Biochemist: How does a small protein grip a surface crowded with arginines and lysines? Their tips want acids or hydrogen bonds, but their long stems are greasy, and water competes for every polar contact. The target is endonuclease YncB, a thermonuclease-family protein from Brachymonas denitrificans.

Target: MQGAALAAESFPARVLRVVDGDTLWVMPQHEVQVRRAGGALERSGRIKLRIEGIDAPEICQAHGRTAQRFLERWVLQQTVQVHVQGSDRYRRLLVQVQAQDGQDIGAVMVREGHAWSYRTGWTRGIYAAEERAAMREEAGLFADPKARYPRDFRAMHGPCHVVPRQKPMPSR

Starting minibinder, 80 residues: QEMSIESPAFYDEEEKELVFYSPFSDIWYAMKVPEEVVNKAFDYDPETMTFTLKEGLDEDIYDRANDILNAVEETLEANQ

The predicted pose of the binder on its target:
Amino acid sequence: MQGAALAAESFPARVLRVVDGDTLWVMPQHEVQVRRAGGALERSGRIKLRIEGIDAPEICQAHGRTAQRFLERWVLQQTVQVHVQGSDRYRRLLVQVQAQDGQDIGAVMVREGHAWSYRTGWTRGIYAAEERAAMREEAGLFADPKARYPRDFRAMHGPCHVVPRQKPMPSR
Amino acid sequence: QEMSIESPAFYDEEEKELVFYSPFSDIWYAMKVPEEVVNKAFDYDPETMTFTLKEGLDEDIYDRANDILNAVEETLEANQ
């Protein structure tokens, strides 16, 4: 081997599970190396992806199941092209993802009213044009004046799932 | 086979709980889950103590399985 293994910047992968409207599990079509939080480079099996630039409702939030199911029906078991932007402390890759037909999944989720363009400070984010069009057409969640940003929902409701409890057990 | 609970797990029929191990904290966790849901959503290999998500699930069962997997995954992630 002439050089050290390098982190993959882009790779094709099959969608194994759609967690919610902005989070996927995938299996790379070929073995890849990925960089995790802390800088470690490791060979990866299945990978959890967070679609950069969008913010979808939590799965138990209003519109959350609708967003999840739209994405699931579109991409589950399909090959997508993953473009790595970074990683977070939860071992997710932060990504842009193209569907099999070449469409930017993040752009479509916003344009169809299944996610907001992620906002930081004064910016309306990279999908601001899609968001404006979706608002103008009252697509999906943008037709609902009571729709809430996921951050506000999380602050009020906590997690969408039952929280497992610790269970003391002898070693087996 | 492609989506599984990553660590040893089993179903406790008496307590009606899914029990799973975190290698990051060395702690076992449990959550209440109906046995029927676990049986419909997962294949179980007792030699590896692994639940693997079945393919082709009805949407209702998939939603229940997705919730179970989310709870397990978030617990394991919080321990890393």

Structural biologist: Every structure and outcome here is a model's prediction, not a measurement. The binder's second helix lies along the target's Arg17, Arg65 and Arg69, its third strand pairs with the target's Arg165 and Lys167, and its N-terminal loop reaches the target's Arg46.

Biochemist: Is changing the binder's glutamate 59 to serine and leucine 69 to methionine, both in the second helix, expected to increase affinity?

Structural biologist: No; about the same affinity is expected, so the start remains the running best. Ser59 gives up salt bridges to the target's Arg69 and Arg73, while Met69 rests on the target's Arg17 as leucine does. The contacts don't explain why losing those bridges costs nothing overall.

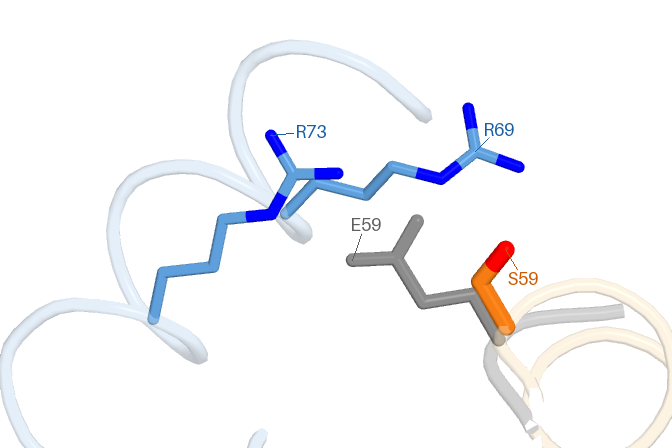
Glutamate 59 to serine near the target's Arg69 and Arg73, with the old side chain gray, the new orange and target residues blue. Throughout, dashed lines are the polar contacts of just the one model drawn; the description keeps to bonds found in a majority of the models.

Biochemist: Assume we change glutamate 2 to arginine, in the N-terminal loop, and tyrosine 29 to glutamate, in the third strand. Is binding predicted to drop?

Structural biologist: Yes, it's predicted to drop. The pose shifts, and position 2 trades a salt bridge with the target's Arg14 for a like charge beside its Arg91. Glu29 loses tyrosine's packing on the target's Pro164, Arg165 and Gln166. Either could hurt.

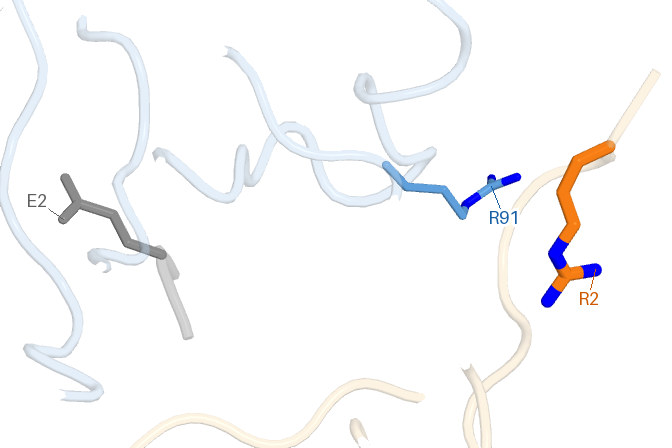
Glutamate 2 to arginine by the target's Arg91, with the old binder laid onto the new pose.

Biochemist: True or false: asparagine 70 to threonine with glutamate 77 to tryptophan, both in the second helix, would boost affinity.

Structural biologist: False; predicted affinity falls sharply, and no reliable pose emerges. In the running best, Asn70 hydrogen-bonds to the target's Arg17 and Glu77 pairs with its Lys48. Tryptophan cannot replace that charge, though either change may be responsible.

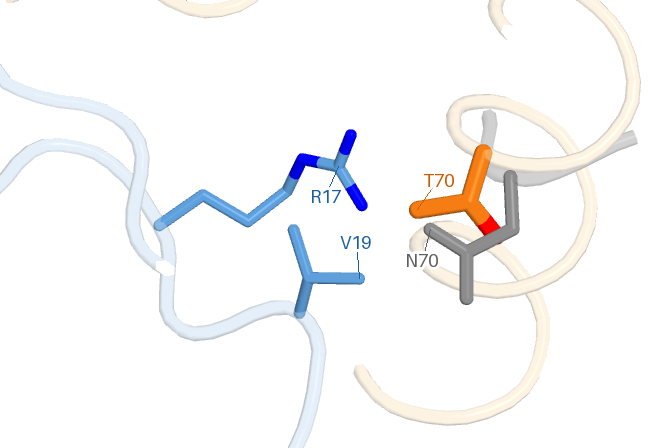
Asparagine 70 to threonine, laid onto the earlier pose by the target's Arg17 and Val19.

Biochemist: Do glutamate 2 to proline, serine 4 to aspartate and asparagine 70 to isoleucine together damage binding?

Structural biologist: They don't; predicted binding improves, and all three enter the running best. Pro2 drops the bridge to the target's Arg14 but bonds through its backbone to the target's Arg46, where Asp4 replaces serine's backbone bond with a salt bridge. Ile70 exchanges the bond to the target's Arg17 for packing on its Val19 and Ile59. Covering those greasy side chains plausibly helps, but the credit can't be divided.

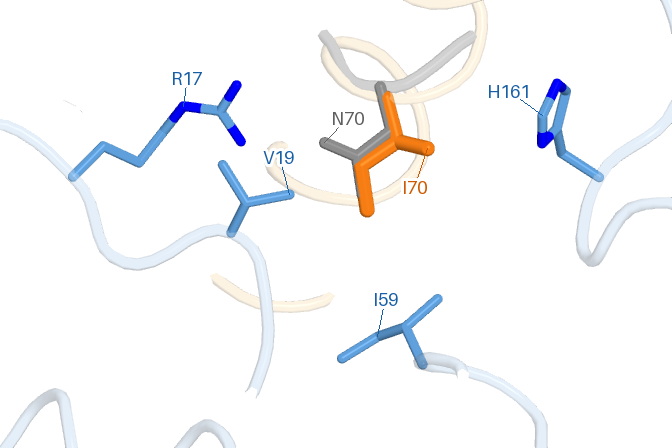
Asparagine 70 to isoleucine among the target's Arg17, Val19, Ile59 and His161.

Biochemist: Would methionine 3 to proline, in the N-terminal loop, with lysine 32 to proline, in the third strand, likely compromise the hold?

Structural biologist: Yes, severely, in the model, and the binder docks differently. Pro3 loses methionine's packing on the target's Leu16, Arg17, Trp25 and Arg46. Lys32 has no lasting contact, and Pro32 only grazes the target's His161. Proline lacks an amide hydrogen, so it may also disturb the strand.

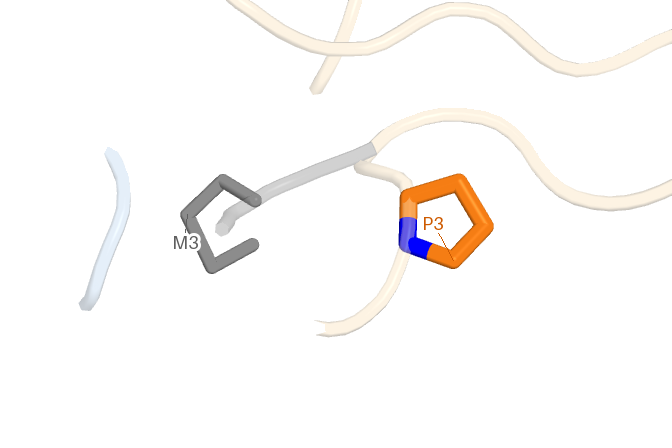
Methionine 3 to proline, with the old binder laid onto the new pose and no target residue close enough to draw.

Biochemist: Are proline 2 to isoleucine and glutamine 80 to tyrosine, at opposite ends of the binder, expected to increase affinity?

Structural biologist: No; a large decrease is expected, without a trustworthy pose. Pro2's backbone bond to the target's Arg46 and Gln80's hydrogen bond to its Arg91 are at stake, but I can't tell which matters.

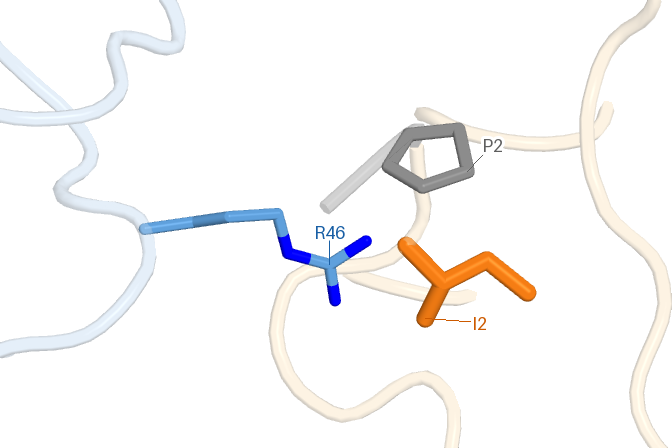
Proline 2 to isoleucine, laid onto the earlier pose beside the target's Arg46.

Biochemist: Assume alanine 71 to tyrosine and glutamate 74 to serine, in the second helix. Is binding predicted to drop?

Structural biologist: Yes, steeply, and the model cannot place the binder with confidence. Both original residues lie against the target's His161. Tyrosine may be too bulky there, or serine too short.

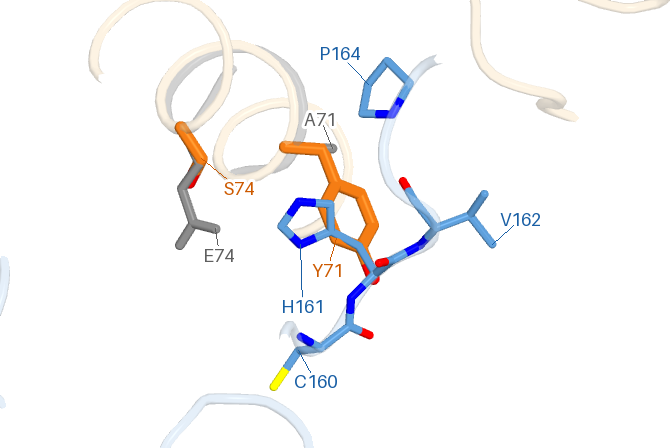
Alanine 71 to tyrosine and glutamate 74 to serine, laid onto the earlier pose near the target's His161 and Pro164.

Biochemist: True or false: methionine 3 to serine with leucine 69 to isoleucine would boost affinity.

Structural biologist: False; computed affinity plunges, leaving no dependable pose. Met3 and Leu69 both lean on the target's Arg17. Serine offers little greasy surface, and isoleucine branches near the backbone, which suits helices less well. Either might loosen that patch.

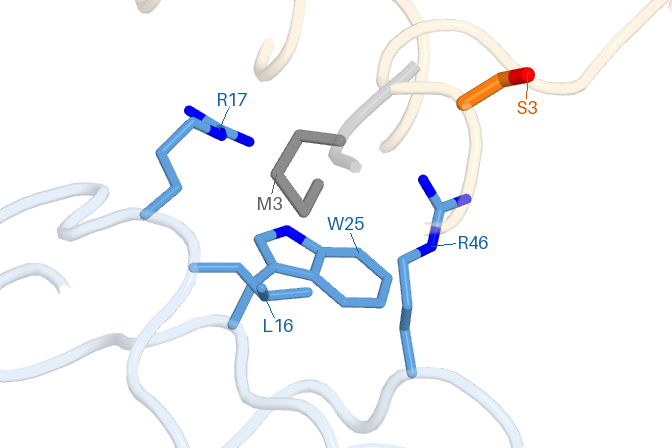
Methionine 3 to serine, laid onto the earlier pose by the target's Leu16, Arg17, Trp25 and Arg46.

Biochemist: Does glutamate 6 to leucine, in the N-terminal loop, with leucine 69 to phenylalanine damage binding?

Structural biologist: It does; predicted binding suffers badly, in a different pose. Leu6 loses glutamate's packing and salt bridge with the target's Arg46, and Phe69 sits on the target's Tyr90 instead of its Arg17. A ring may fit the original spot poorly.

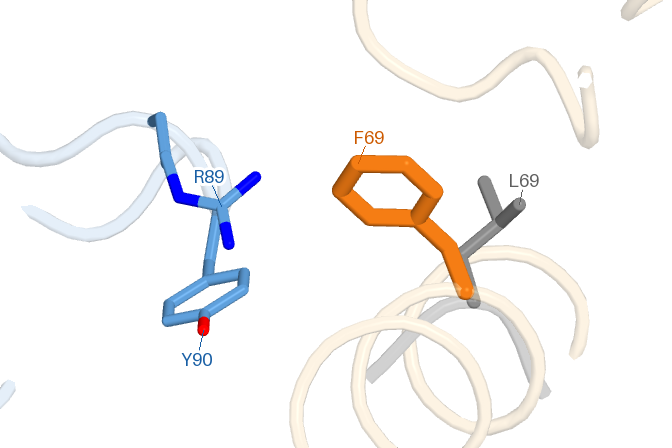
Leucine 69 to phenylalanine near the target's Arg89 and Tyr90, with the old binder laid onto the new pose.

Biochemist: Would aspartate 4 back to serine, with alanine 30 to serine in the third strand, likely compromise the hold?

Structural biologist: Yes, the modelled hold weakens greatly and the binder relocates. Ser4 loses the bridge to the target's Arg46. Ala30 pairs backbones with the target's Arg165 and packs on its Lys167, whereas Ser30 pairs with its Val163. The starting design also has Ser4, which casts suspicion on Ser30 without isolating it.

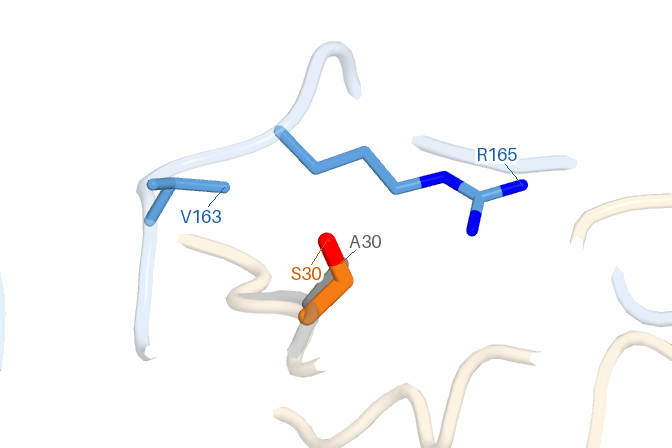
Alanine 30 to serine near the target's Val163 and Arg165, with the old binder laid onto the new pose.

Biochemist: Are glutamate 6 to glutamine, isoleucine 27 to arginine in the third strand, and leucine 69 to histidine expected to increase affinity?

Structural biologist: No; a large decrease is expected, again with another pose. Neutral Gln6 lets go of the target's Arg46. Arg27 abandons isoleucine's packing on the target's Gln166 and just brushes its Pro164. His69 leaves the target's Arg17 for its Tyr90. Removing an acid and adding a base probably suits this positive surface poorly.

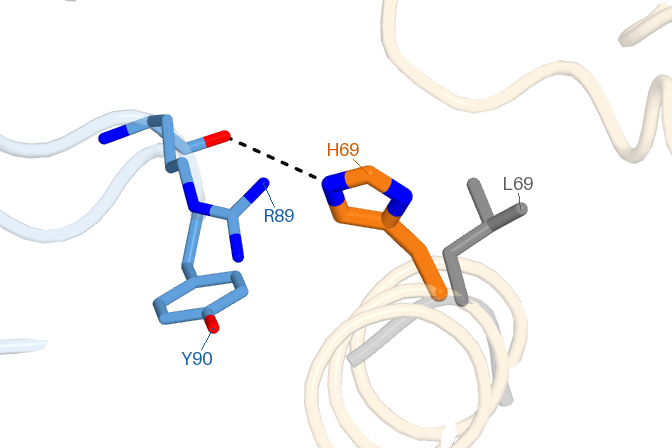
Leucine 69 to histidine near the target's Arg89 and Tyr90, with the old binder laid onto the new pose.

Biochemist: Assume phenylalanine 20 to tyrosine, in the second strand, and glutamate 59 to aspartate. Is binding predicted to drop?

Structural biologist: No, it's predicted to rise, and both join the running best. Asp59 keeps the bridges to the target's Arg69 and Arg73 and adds a backbone bond to that Arg69, though it nears the target's acidic Glu72. Tyr20 touches the target's Pro164 less than phenylalanine does. The N-terminal loop also rearranges, with Met3 leaving the target's Leu16, Arg17 and Trp25, so the cause is unclear.

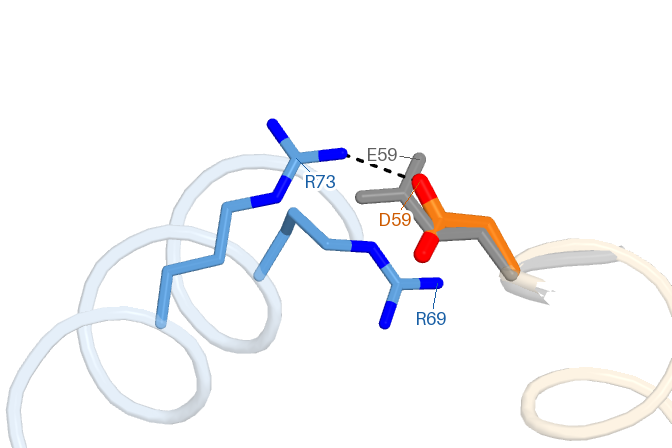
Glutamate 59 to aspartate beside the target's Arg69 and Arg73.

Biochemist: True or false: glutamate 6 to leucine, plus asparagine 66 to leucine and glutamate 77 to glutamine in the second helix, would boost affinity.

Structural biologist: False; predicted affinity collapses, with no convincing pose. In the running best, Glu6 hydrogen-bonds to the target's Arg43 and Ser44, Asn66 to its Arg17 and Val19 backbone, and Glu77 bridges to its Lys48. Leucine side chains cannot hydrogen-bond and glutamine is uncharged, so the losses may compound.

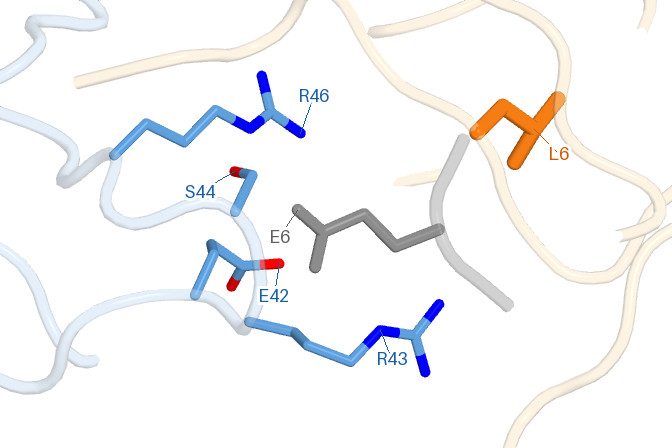
Glutamate 6 to leucine, laid onto the earlier pose by the target's Glu42, Arg43, Ser44 and Arg46.

Biochemist: Does isoleucine 70 to methionine with alanine 71 to asparagine damage binding?

Structural biologist: It does; computed binding suffers heavily, and the placement is uncertain. Ile70 fits against the target's Val19 and Ile59, and Ala71 against its His161. Both variants enlarging position 71 fare badly, suggesting limited room, but each carries another change.

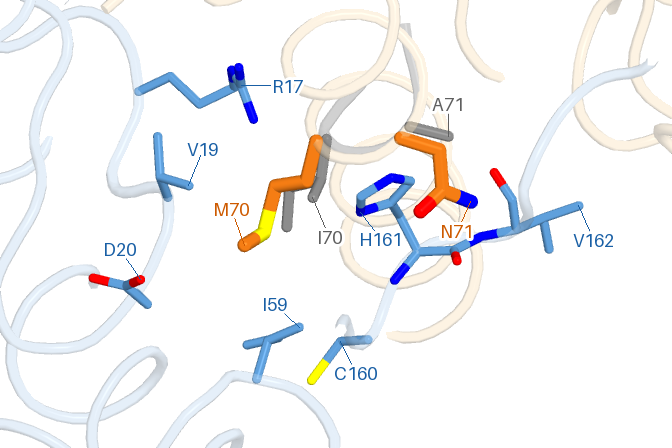
Isoleucine 70 to methionine and alanine 71 to asparagine, laid onto the earlier pose near the target's Val19, Ile59 and His161.

Biochemist: Would methionine 3 to proline, with aspartate 59 back to glutamate, likely compromise the hold?

Structural biologist: Unlikely; the hold is predicted to tighten, making this the running best. Glu59 retains aspartate's contacts while escaping the target's Glu72, though the binder's Asp63 now approaches that acid. Pro3 gives up a backbone bond to the target's Arg46 and skims its Met169, and the binder's Asp4 loses its salt bridge. Proline 3 may be acceptable now because Met3 has already left its greasy patch, or because Pro32 is absent.

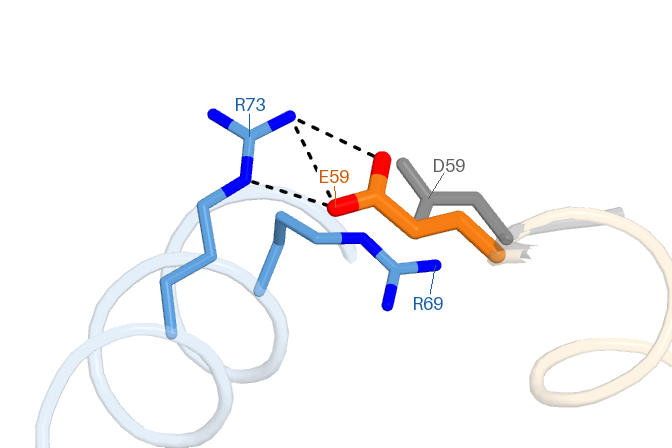
Aspartate 59 to glutamate beside the target's Arg69 and Arg73.

Biochemist: Are proline 3 to leucine, valine 19 to threonine in the second strand, and aspartate 63 to tyrosine in the second helix expected to increase affinity?

Structural biologist: No; a large decrease is expected. Leu3 bonds through its backbone to the target's Arg46, and Thr19 adds a hydrogen bond to valine's packing on the target's Lys167. Tyr63 packs on the target's Gln68 and Arg69 and bonds to its Glu72, but forfeits bridges to its Arg65 and Arg69. The binder's Glu59 also loses that Arg69. The new bonds apparently don't repay the lost charge pairs.

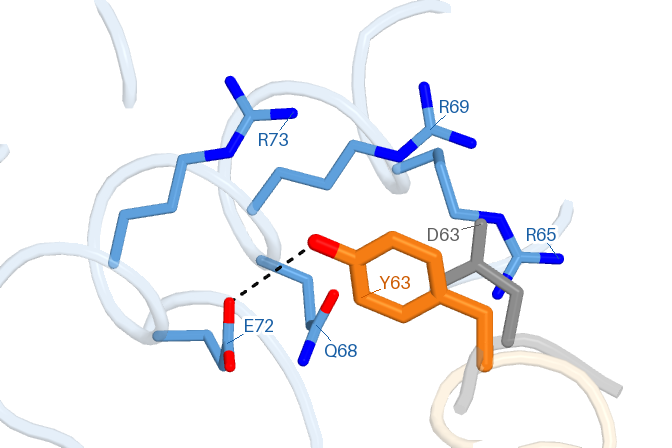
Aspartate 63 to tyrosine among the target's Arg65, Gln68, Arg69, Glu72 and Arg73.

Biochemist: Assume glutamate 47 to aspartate and threonine 48 to phenylalanine, both in a loop, plus aspartate 63 to glutamate. Is binding predicted to drop?

Structural biologist: Yes, it's predicted to drop. Asp47 loses a backbone bond to the target's Arg43, and Phe48 rests on the target's Gly45 where threonine meets its Ser44. Glu63 keeps both bridges and avoids the target's Glu72, although the binder's Glu59 loses its backbone bond. The loop changes may outweigh that relief.

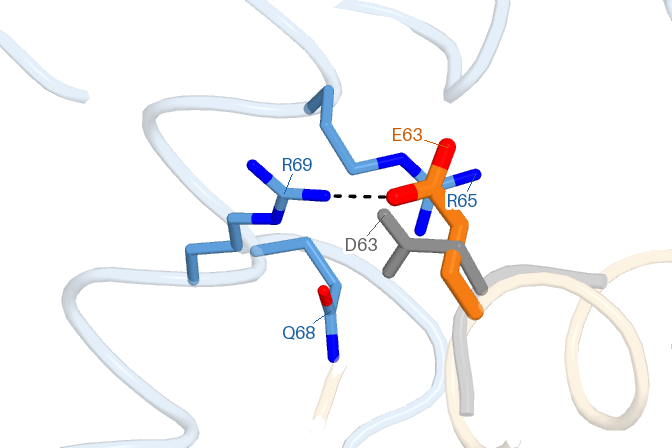
Aspartate 63 to glutamate near the target's Arg65, Gln68 and Arg69.

Biochemist: Which design comes out best overall?

Structural biologist: The one carrying Pro2, Pro3, Asp4, Tyr20 and Ile70, with Glu59 restored. It is predicted to bind far better than the start, with a confidently modelled interface.

Final design: QPPDIESPAFYDEEEKELVYYSPFSDIWYAMKVPEEVVNKAFDYDPETMTFTLKEGLDEDIYDRANDILIAVEETLEANQ

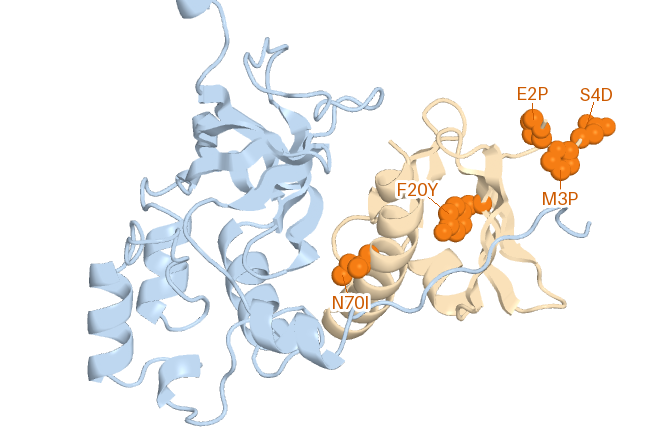
The final complex, target pale blue and binder pale orange, with side chains that differ from the start as orange spheres.

Biochemist: So what does this target want from a binder?

Structural biologist: The predictions favor a helix that offers acids to basic residues: binder positions 63 and 67 to the target's Arg65, 59 and 63 to its Arg69, 73 to its Arg17, and 77 to its Lys48. Position 59 looks comparatively forgiving. Between those acids, the favored design has Asn66 for hydrogen bonds, a flexible nonpolar side chain at 69, isoleucine at 70 against the target's Val19 and Ile59, and a small residue at 71. Alongside, the binder's Trp28 and Ala30 pair backbones with the target's Lys167 and Arg165, while its Ile27 and Tyr29 supply packing.

The predictions discourage added positive charge, rings at 63 or 69, bulk at 71, proline in the pairing strand, and stripping polar groups from 6, 66 and 77. Every variant combines changes, so these preferences remain inferences.